# Fitting a helical minibinder to an MmyB-like protein

The surface this binder covers is a patchwork of short helical stretches, loops and strands, where nonpolar side chains and exposed backbone lie among several arginines. It belongs to an MmyB-like transcription regulator ligand binding domain-containing protein from Actinocatenispora sera.

Target sequence: MTDPDPEYETFPQLMQVQLPGVQILADPRHTVKLDSAPKAALWRRRTLQVLRTLSAYVQAKHAARADGRPAGADLATLFSFVRSQQPGALISMRGVAPRESDAVVNTPRLAAHRYFPVPPEVDPTGTLMYVAHIAIGSGRNLAPRLYFHDDTDGPTGQLYVGYIGPHLPNTHTS

Starting minibinder, 76 residues: NPIEEFKIILKKLESIFQDLLKGPPSAEARERHFGSLREIEREIKAVDVDEDDKDEALTDLEFVRSWLEYDAEQDQ

Predicted structure:
């Protein structure tokens, strides 16, 4: 018998969750429209699955390092972790975008929407461009996304969630 | 009939994604997939179906392309 998933009433409540290795820096004001949508509860449950997957990935990477062994290829990135279906991966490759397109990166107006907070130890300006994201929802309305920055090989050893909210502008905006 | 044409296009895209689920493709397969994605993108834009359905298909294509680009970067 498995433990039931916690139920959260709002995205700001969900975003206060404490998960090892994952720091949620995202501004909850971007989630207001998500909580107003008919699929809000589904999107909150999906977001929890995503956050738990991120945490499982970071914990597995930290455990390998504590044992004095190099992280294997399957733990090199979140994307390897998910593709290889490591223990704790609650999401699949569907809806995972490992990088932004060159068109977005090279168009300053579009790139500007993807700068989100990090701690000063990661970047002294307190922000940087997040390039990886995960689909929380699909379809024609809002299409929520979660953006993260993986500093597990960097100075903090942590992973940061910088944005949860509606789909950001891109070259295919409709 | 454009609806059947659209289903065929989406099946091509799904086939590429199913190949990627098996692991990173070879450099040769990856280049073929990039070529296929460019053709699929043109086909989606040209087919006479609902614009919302096209937008959803182009979004799926962007995710597939993102994985191919990621795999290409890992080979450098």
């Amino acid at each position: 018998m498995t433990d039931p998933d916690p139920e959260y009433e709002t995205f700001p409540q969900l975003m206060q969750v404490q998960l090892p290795g994952v720091q949620i820096l995202a501004d909850p004001r971007h989630t207001v429209k998500l909580d107003s949508a008919p699929k809000a509860a589904l999107w909150r449950r999906r977001t929890l699955q995503v956050l738990r997957t991120l945490s499982a990935y970071v914990q597995a990477k930290h455990a390998a390092r504590a044992d004095g062994r190099p992280a294997g290829a399957d733990l090199a990135t979140l994307f390897s972790f998910v593709r290889s279906q490591q223990p704790g991966a609650l999401i699949s490759m569907r809806g995972v975008a490992p990088r932004e397109s060159d068109a977005v990166v090279n168009t300053p107006r579009l790139a500007a929407h993807r700068y989100f907070p990090v701690p000063p130890e990661v970047d002294p300006t307190g922000t940087l461009m997040y390039v990886a994201h995960i689909a929380i929802g699909s379809g024609r309305n809002l299409a929520p996304r979660l953006y993260f920055h993986d500093d597990t090989d960097g100075p903090t050893g942590q992973l940061y969630v910088g944005y949860i909210g509606p789909h950001l502008p891109n070259t295919h905006t409709s | 009939n454009p609806i059947e044409e659209f289903k065929i296009i989406l099946k091509k895209l799904e086939s590429i994604f199913q190949d990627l689920l098996k692991g990173p493709p070879s450099a040769e397969a990856r280049e073929r997939h990039f070529g296929s994605l460019r053709e699929i993108e043109r086909e989606i834009k040209a087919v006479d179906v609902d614009e919302d359905d096209k937008d959803e298909a182009l979004t799926d294509l962007e995710f597939v392309r993102s994985w191919l680009e990621y795999d290409a970067e890992q080979d450098q």

The binder meets this surface with helix 1, the loop after it, and helix 3. Each trial makes one or more mutations in the running best and is compared with it. All the structures here are computer predictions, and the outcomes are calculated from their interfaces rather than measured.

## Helix 3 and the target's 93–99 stretch

Trial 1 changes Y to H at position 70, which is predicted to impair binding severely. The binder's Y70, on helix 3, rests against the target's F79 and P98 and hydrogen bonds to its T77. With histidine, the binder cannot be placed reliably. The smaller, more polar ring probably covers that nonpolar patch less well.

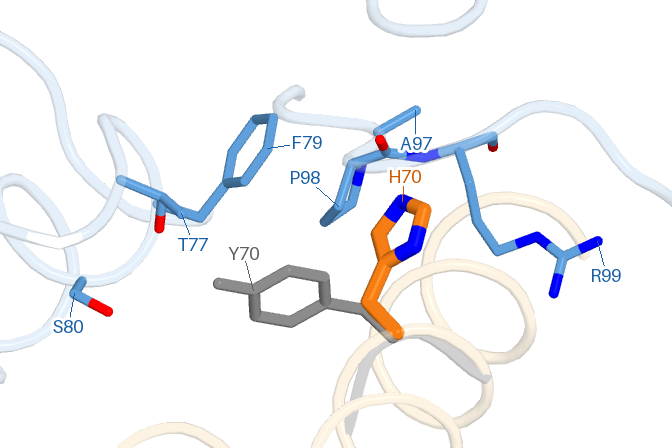
Y to H at position 70, overlaid on the earlier pose near target T77, F79 and P98, with the old side chain gray, the new one orange and target residues blue. Throughout, dashed lines are the polar contacts of just the one model drawn; only those that persist from model to model count as bonds in the text.

Trial 2 combines E to P at position 14, P to V at position 24 and F to V at position 63, giving a poorer predicted binder. On helix 1, position 14 loses its salt bridge to target R94, while position 24 in the loop now only grazes target R83. On helix 3, F63 lay across the target's G95, V96, A97 and H133, but valine hardly reaches the surface. Lost packing and a proline within a helix are both plausible costs, and this trial cannot separate them.

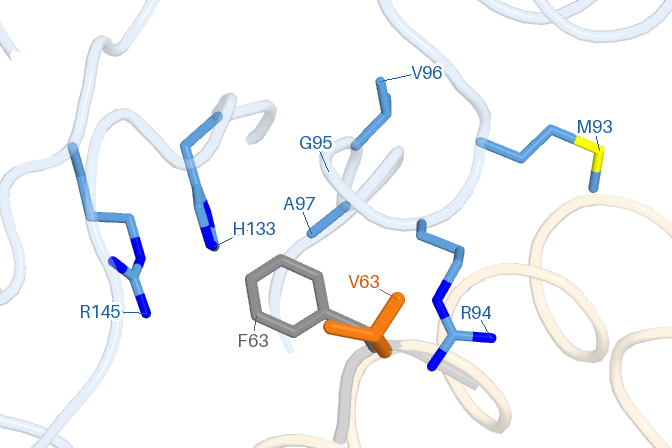
F to V at position 63, with target G95, V96, A97 and H133.

In trial 3, P to D at position 25 and T to W at position 59 are computed to be strongly unfavorable. Loop position 25 has no lasting target contact either way. On helix 3, T59 brushed target R145, and tryptophan finds no steady partner. Elsewhere, binder D52 stops packing against target R140, and binder S66 loses its contacts with target A97 and R99. The bulky ring may shift helix 3, though the loop mutation could also contribute.

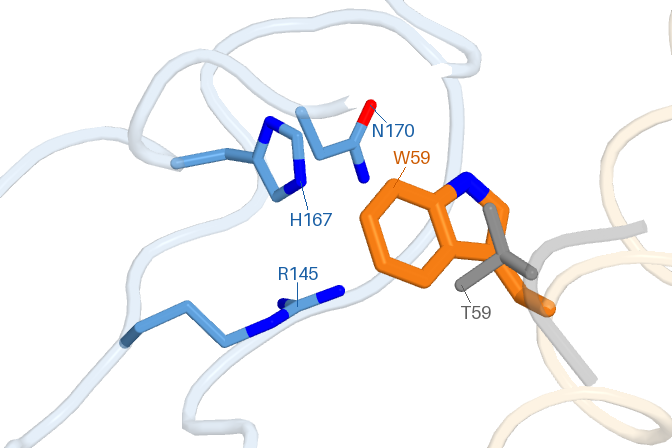
T to W at position 59, with target R145, H167 and N170.

Trial 4 makes D to S at position 60 and E to H at position 69, a pair expected to enhance affinity. Both sit on helix 3, where position 60 has no consistent target contact. Position 69 gives up a salt bridge with target R99 but still packs against it. These contacts do not explain the gain, although they suggest that this salt bridge is dispensable. The variant becomes the running best.

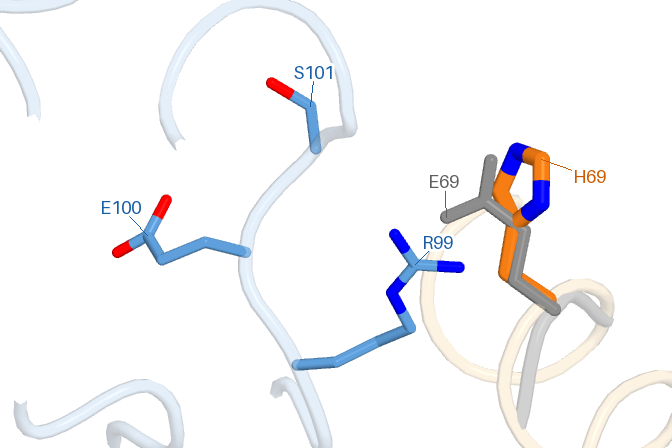
E to H at position 69, with target R99, E100 and S101.

## Helix 1 and the aromatic face of helix 3

Trial 5, S to A at position 15, leaves predicted binding essentially unchanged. Neither residue engages the target from this helix 1 site, and the running best keeps its serine.

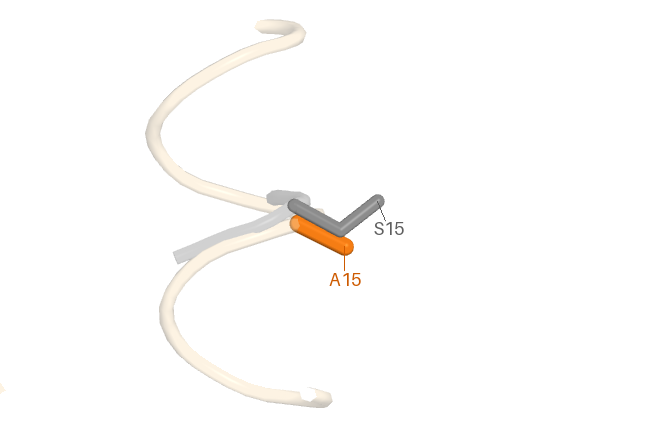
S to A at position 15, with no target residue near enough to draw.

Trial 6 pairs W to N at position 67 with Y to E at position 70, and the result is a far poorer predicted binder. The binder's W67 nestles among target F79, R83, M93, V96 and P98, and hydrogen bonds to the backbone of M93 and V96. With both aromatic rings gone, no dependable binding position emerges. Smaller polar side chains presumably cannot fill the same space, though the share due to W67 is unknown.

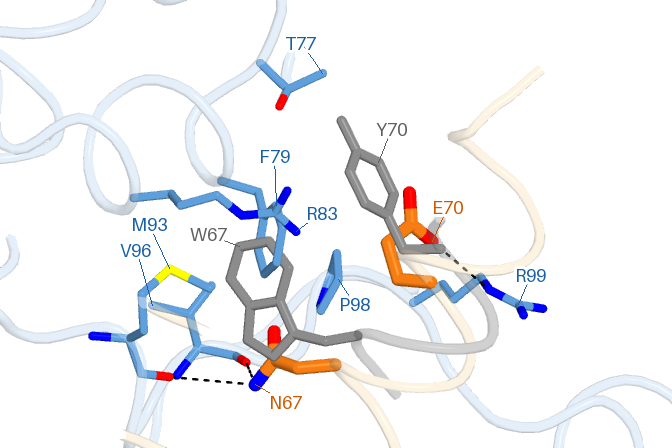
W to N at position 67 and Y to E at position 70, with target F79, R83, M93, V96 and P98.

Trial 7 brings E to D at position 51 and Y to K at position 70, which are expected to reduce affinity sharply. Binder E51, early in helix 3, only skimmed target R140, whereas Y70 covered target F79 and P98. The variant's placement is uncertain. Histidine, glutamate and lysine at position 70 all accompany large predicted losses, suggesting a need for the tyrosine ring, although only histidine is tested alone.

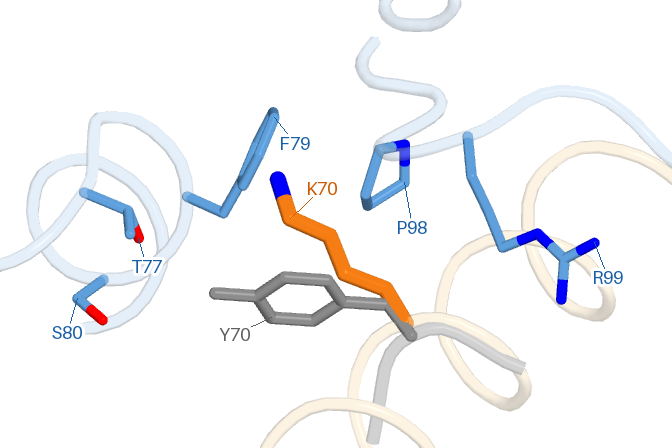
Y to K at position 70, overlaid on the earlier pose beside target T77, F79 and P98.

## Around the target's arginines

Trial 8 changes Q to M at position 18, P to Q at position 24 and D to Q at position 55. Together they are computed to be highly unfavorable. In the running best, Q18 lightly touches target R94, P24 leans on target R83, and D55 on helix 3 packs and forms a salt bridge with target R140. The variant has no trustworthy pose, so the lost charge and the lost proline packing are only candidate explanations.

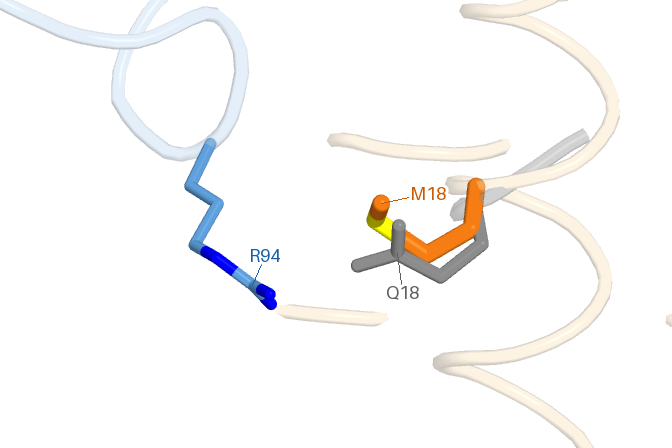
Q to M at position 18, overlaid on the earlier pose next to target R94.

In trial 9, Q to G at position 18 and E to Q at position 73 are predicted to impair binding. Glycine loses the faint contact with target R94 and may loosen helix 1. Near the end of helix 3, Q73 lies against target R99 but cannot make the salt bridge that E73 did. Either mutation could account for the decline.

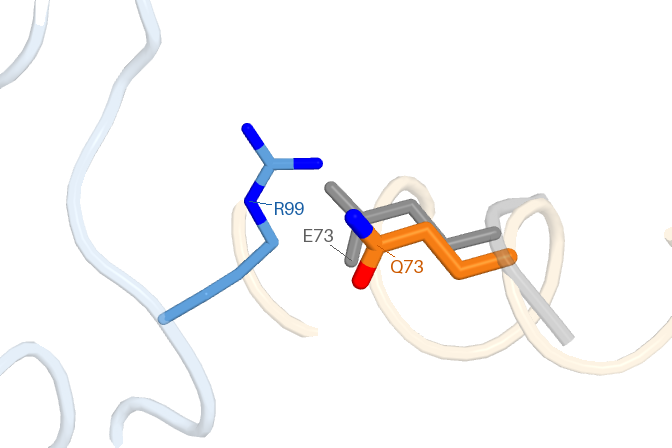
E to Q at position 73, with target R99.

Trial 10 introduces L to F at position 21, E to Q at position 51 and E to Q at position 56, yielding a much poorer predicted binder. L21 on helix 1 sat against target M93, while E51 and E56 on helix 3 made glancing contact with target R140 and S138, respectively. The new complex is too uncertain to interpret. A rigid ring may fit badly beside M93, or removing acids may weaken attraction to this arginine-rich surface.

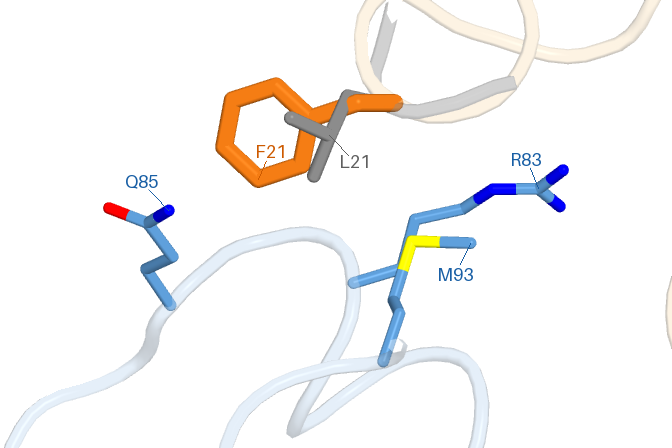
L to F at position 21, overlaid on the earlier pose near target R83, Q85 and M93.

Trial 11, D to Y at position 71, is expected to reduce affinity greatly. From helix 3, D71 formed a salt bridge with target R83, and tyrosine offers a hydrogen bond instead. That arginine also loses its hydrogen bond to the backbone of binder L20 and its packing with binder P24 and W67. The small acid thus appears to hold R83 where the rest of the binder can reach it.

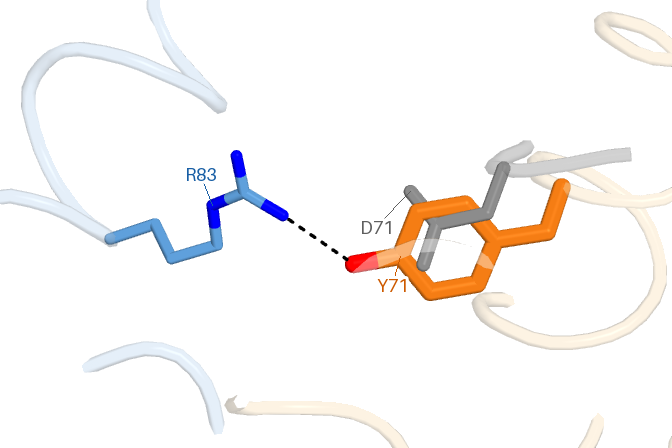
D to Y at position 71, with target R83.

## Between the target's M93 and its 138–140 loop

Trial 12 combines L to F at position 20, E to R at position 62 and F to V at position 63, and is predicted to impair binding severely. On helix 1, position 20 loses its backbone hydrogen bond to target R83. On helix 3, the previously unengaged position 62 just reaches target N170 and H172, and valine again gives up the broad packing of F63. New contacts appear elsewhere, including binder K45 with target H172, but the binder's L21 and P24 lose packing and its S66 loses a hydrogen bond. Both variants with V63 fare poorly, though neither isolates it.

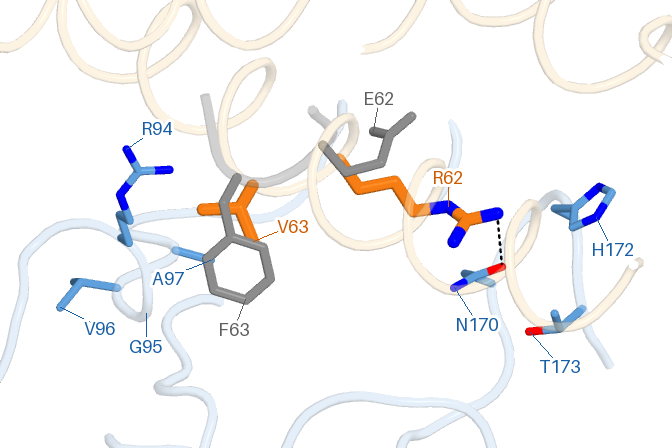
F to V at position 63 and E to R at position 62, with target R94 through A97, N170 and H172.

Trial 13 makes S to A at position 15, L to R at position 21 and D to N at position 52, producing a better predicted binder. A15 still has no steady target contact and was neutral alone. R21 keeps the packing against target M93, probably through its flexible hydrocarbon stem. N52 trades a salt bridge with target R140 for a hydrogen bond and packing. No single mutation can be credited, and all three enter the running best.

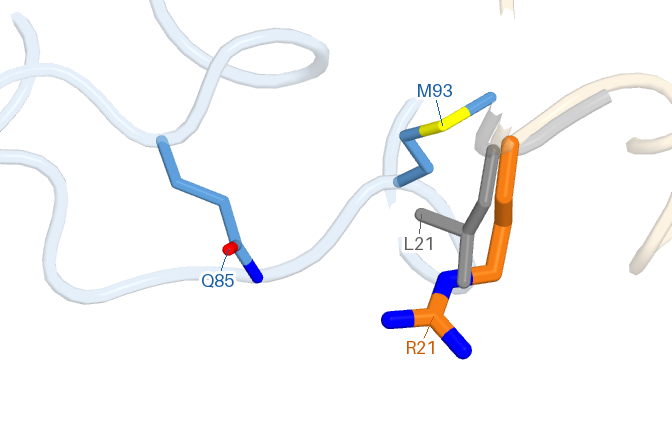
L to R at position 21, with target Q85 and M93.

In trial 14, V to A at position 64 is computed to be favorable. Neither side chain has a lasting target contact, yet binder L20 now packs against target M93, N52 hydrogen bonds to the backbone of target R140, and D55 meets target G139. A smaller residue on helix 3 may let the helices settle differently. Binder Y70 loses its hydrogen bond to target T77, hinting that its ring matters more than that bond. Alanine is carried forward.

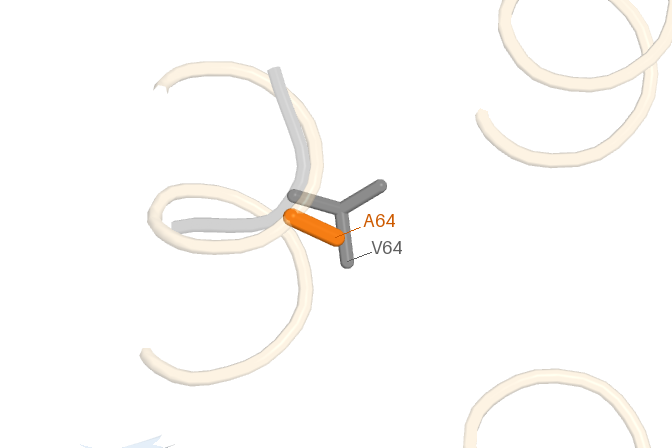
V to A at position 64, with no target residue close enough to show.

Trial 15 changes T to E at position 59, with no appreciable effect on predicted binding. Glutamate keeps threonine's packing against target S138, adding a hydrogen bond to the backbone of target G139 and a salt bridge with target R145. Binder F63 gains contact with target R94, while D55 leaves target G139. The cost of stripping water from a charge may offset the gains. The running best keeps T59.

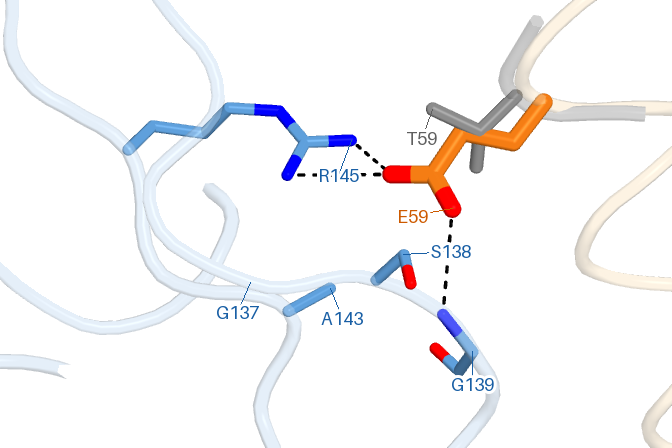
T to E at position 59, with target S138, G139 and R145.

## The whole interface

The best design comes from trial 14. It is a far better predicted binder than the start, with a confidently modelled interface, and its new residues are A15, R21, N52, S60, A64 and H69.

Final sequence: NPIEEFKIILKKLEAIFQDLRKGPPSAEARERHFGSLREIEREIKAVDVDENDKDEALTSLEFARSWLHYDAEQDQ

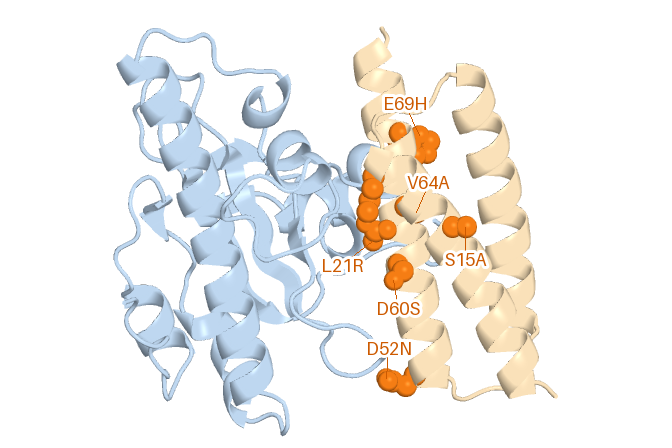
The final complex, with the target pale blue, the binder pale orange and side chains that differ from the start as orange spheres.

The predictions favor large aromatics on helix 3: F63 across the target's G95 to A97 and nearby strands, W67 among its F79, M93 and V96, and Y70 over its F79 and P98. On helix 1, F17, L20 and a leucine or arginine at position 21 supply hydrocarbon for target M93. A small alanine is preferred at binder position 64.

Around this core, the predictions favor acids facing the target's arginines, most clearly D71 with R83. The best design also keeps E14 with target R94, D55 with target R140 and E73 with target R99, though these are changed only in combination. Not every salt bridge pays: binder positions 52 and 69 do well with asparagine and histidine, and an acid at 59 brings no net gain. The changes to avoid are smaller or more polar replacements for the aromatics and loss of the acid at 71, followed, less certainly, by a bulky ring at 21 or 59, proline or glycine within helix 1, and replacement of the loop prolines.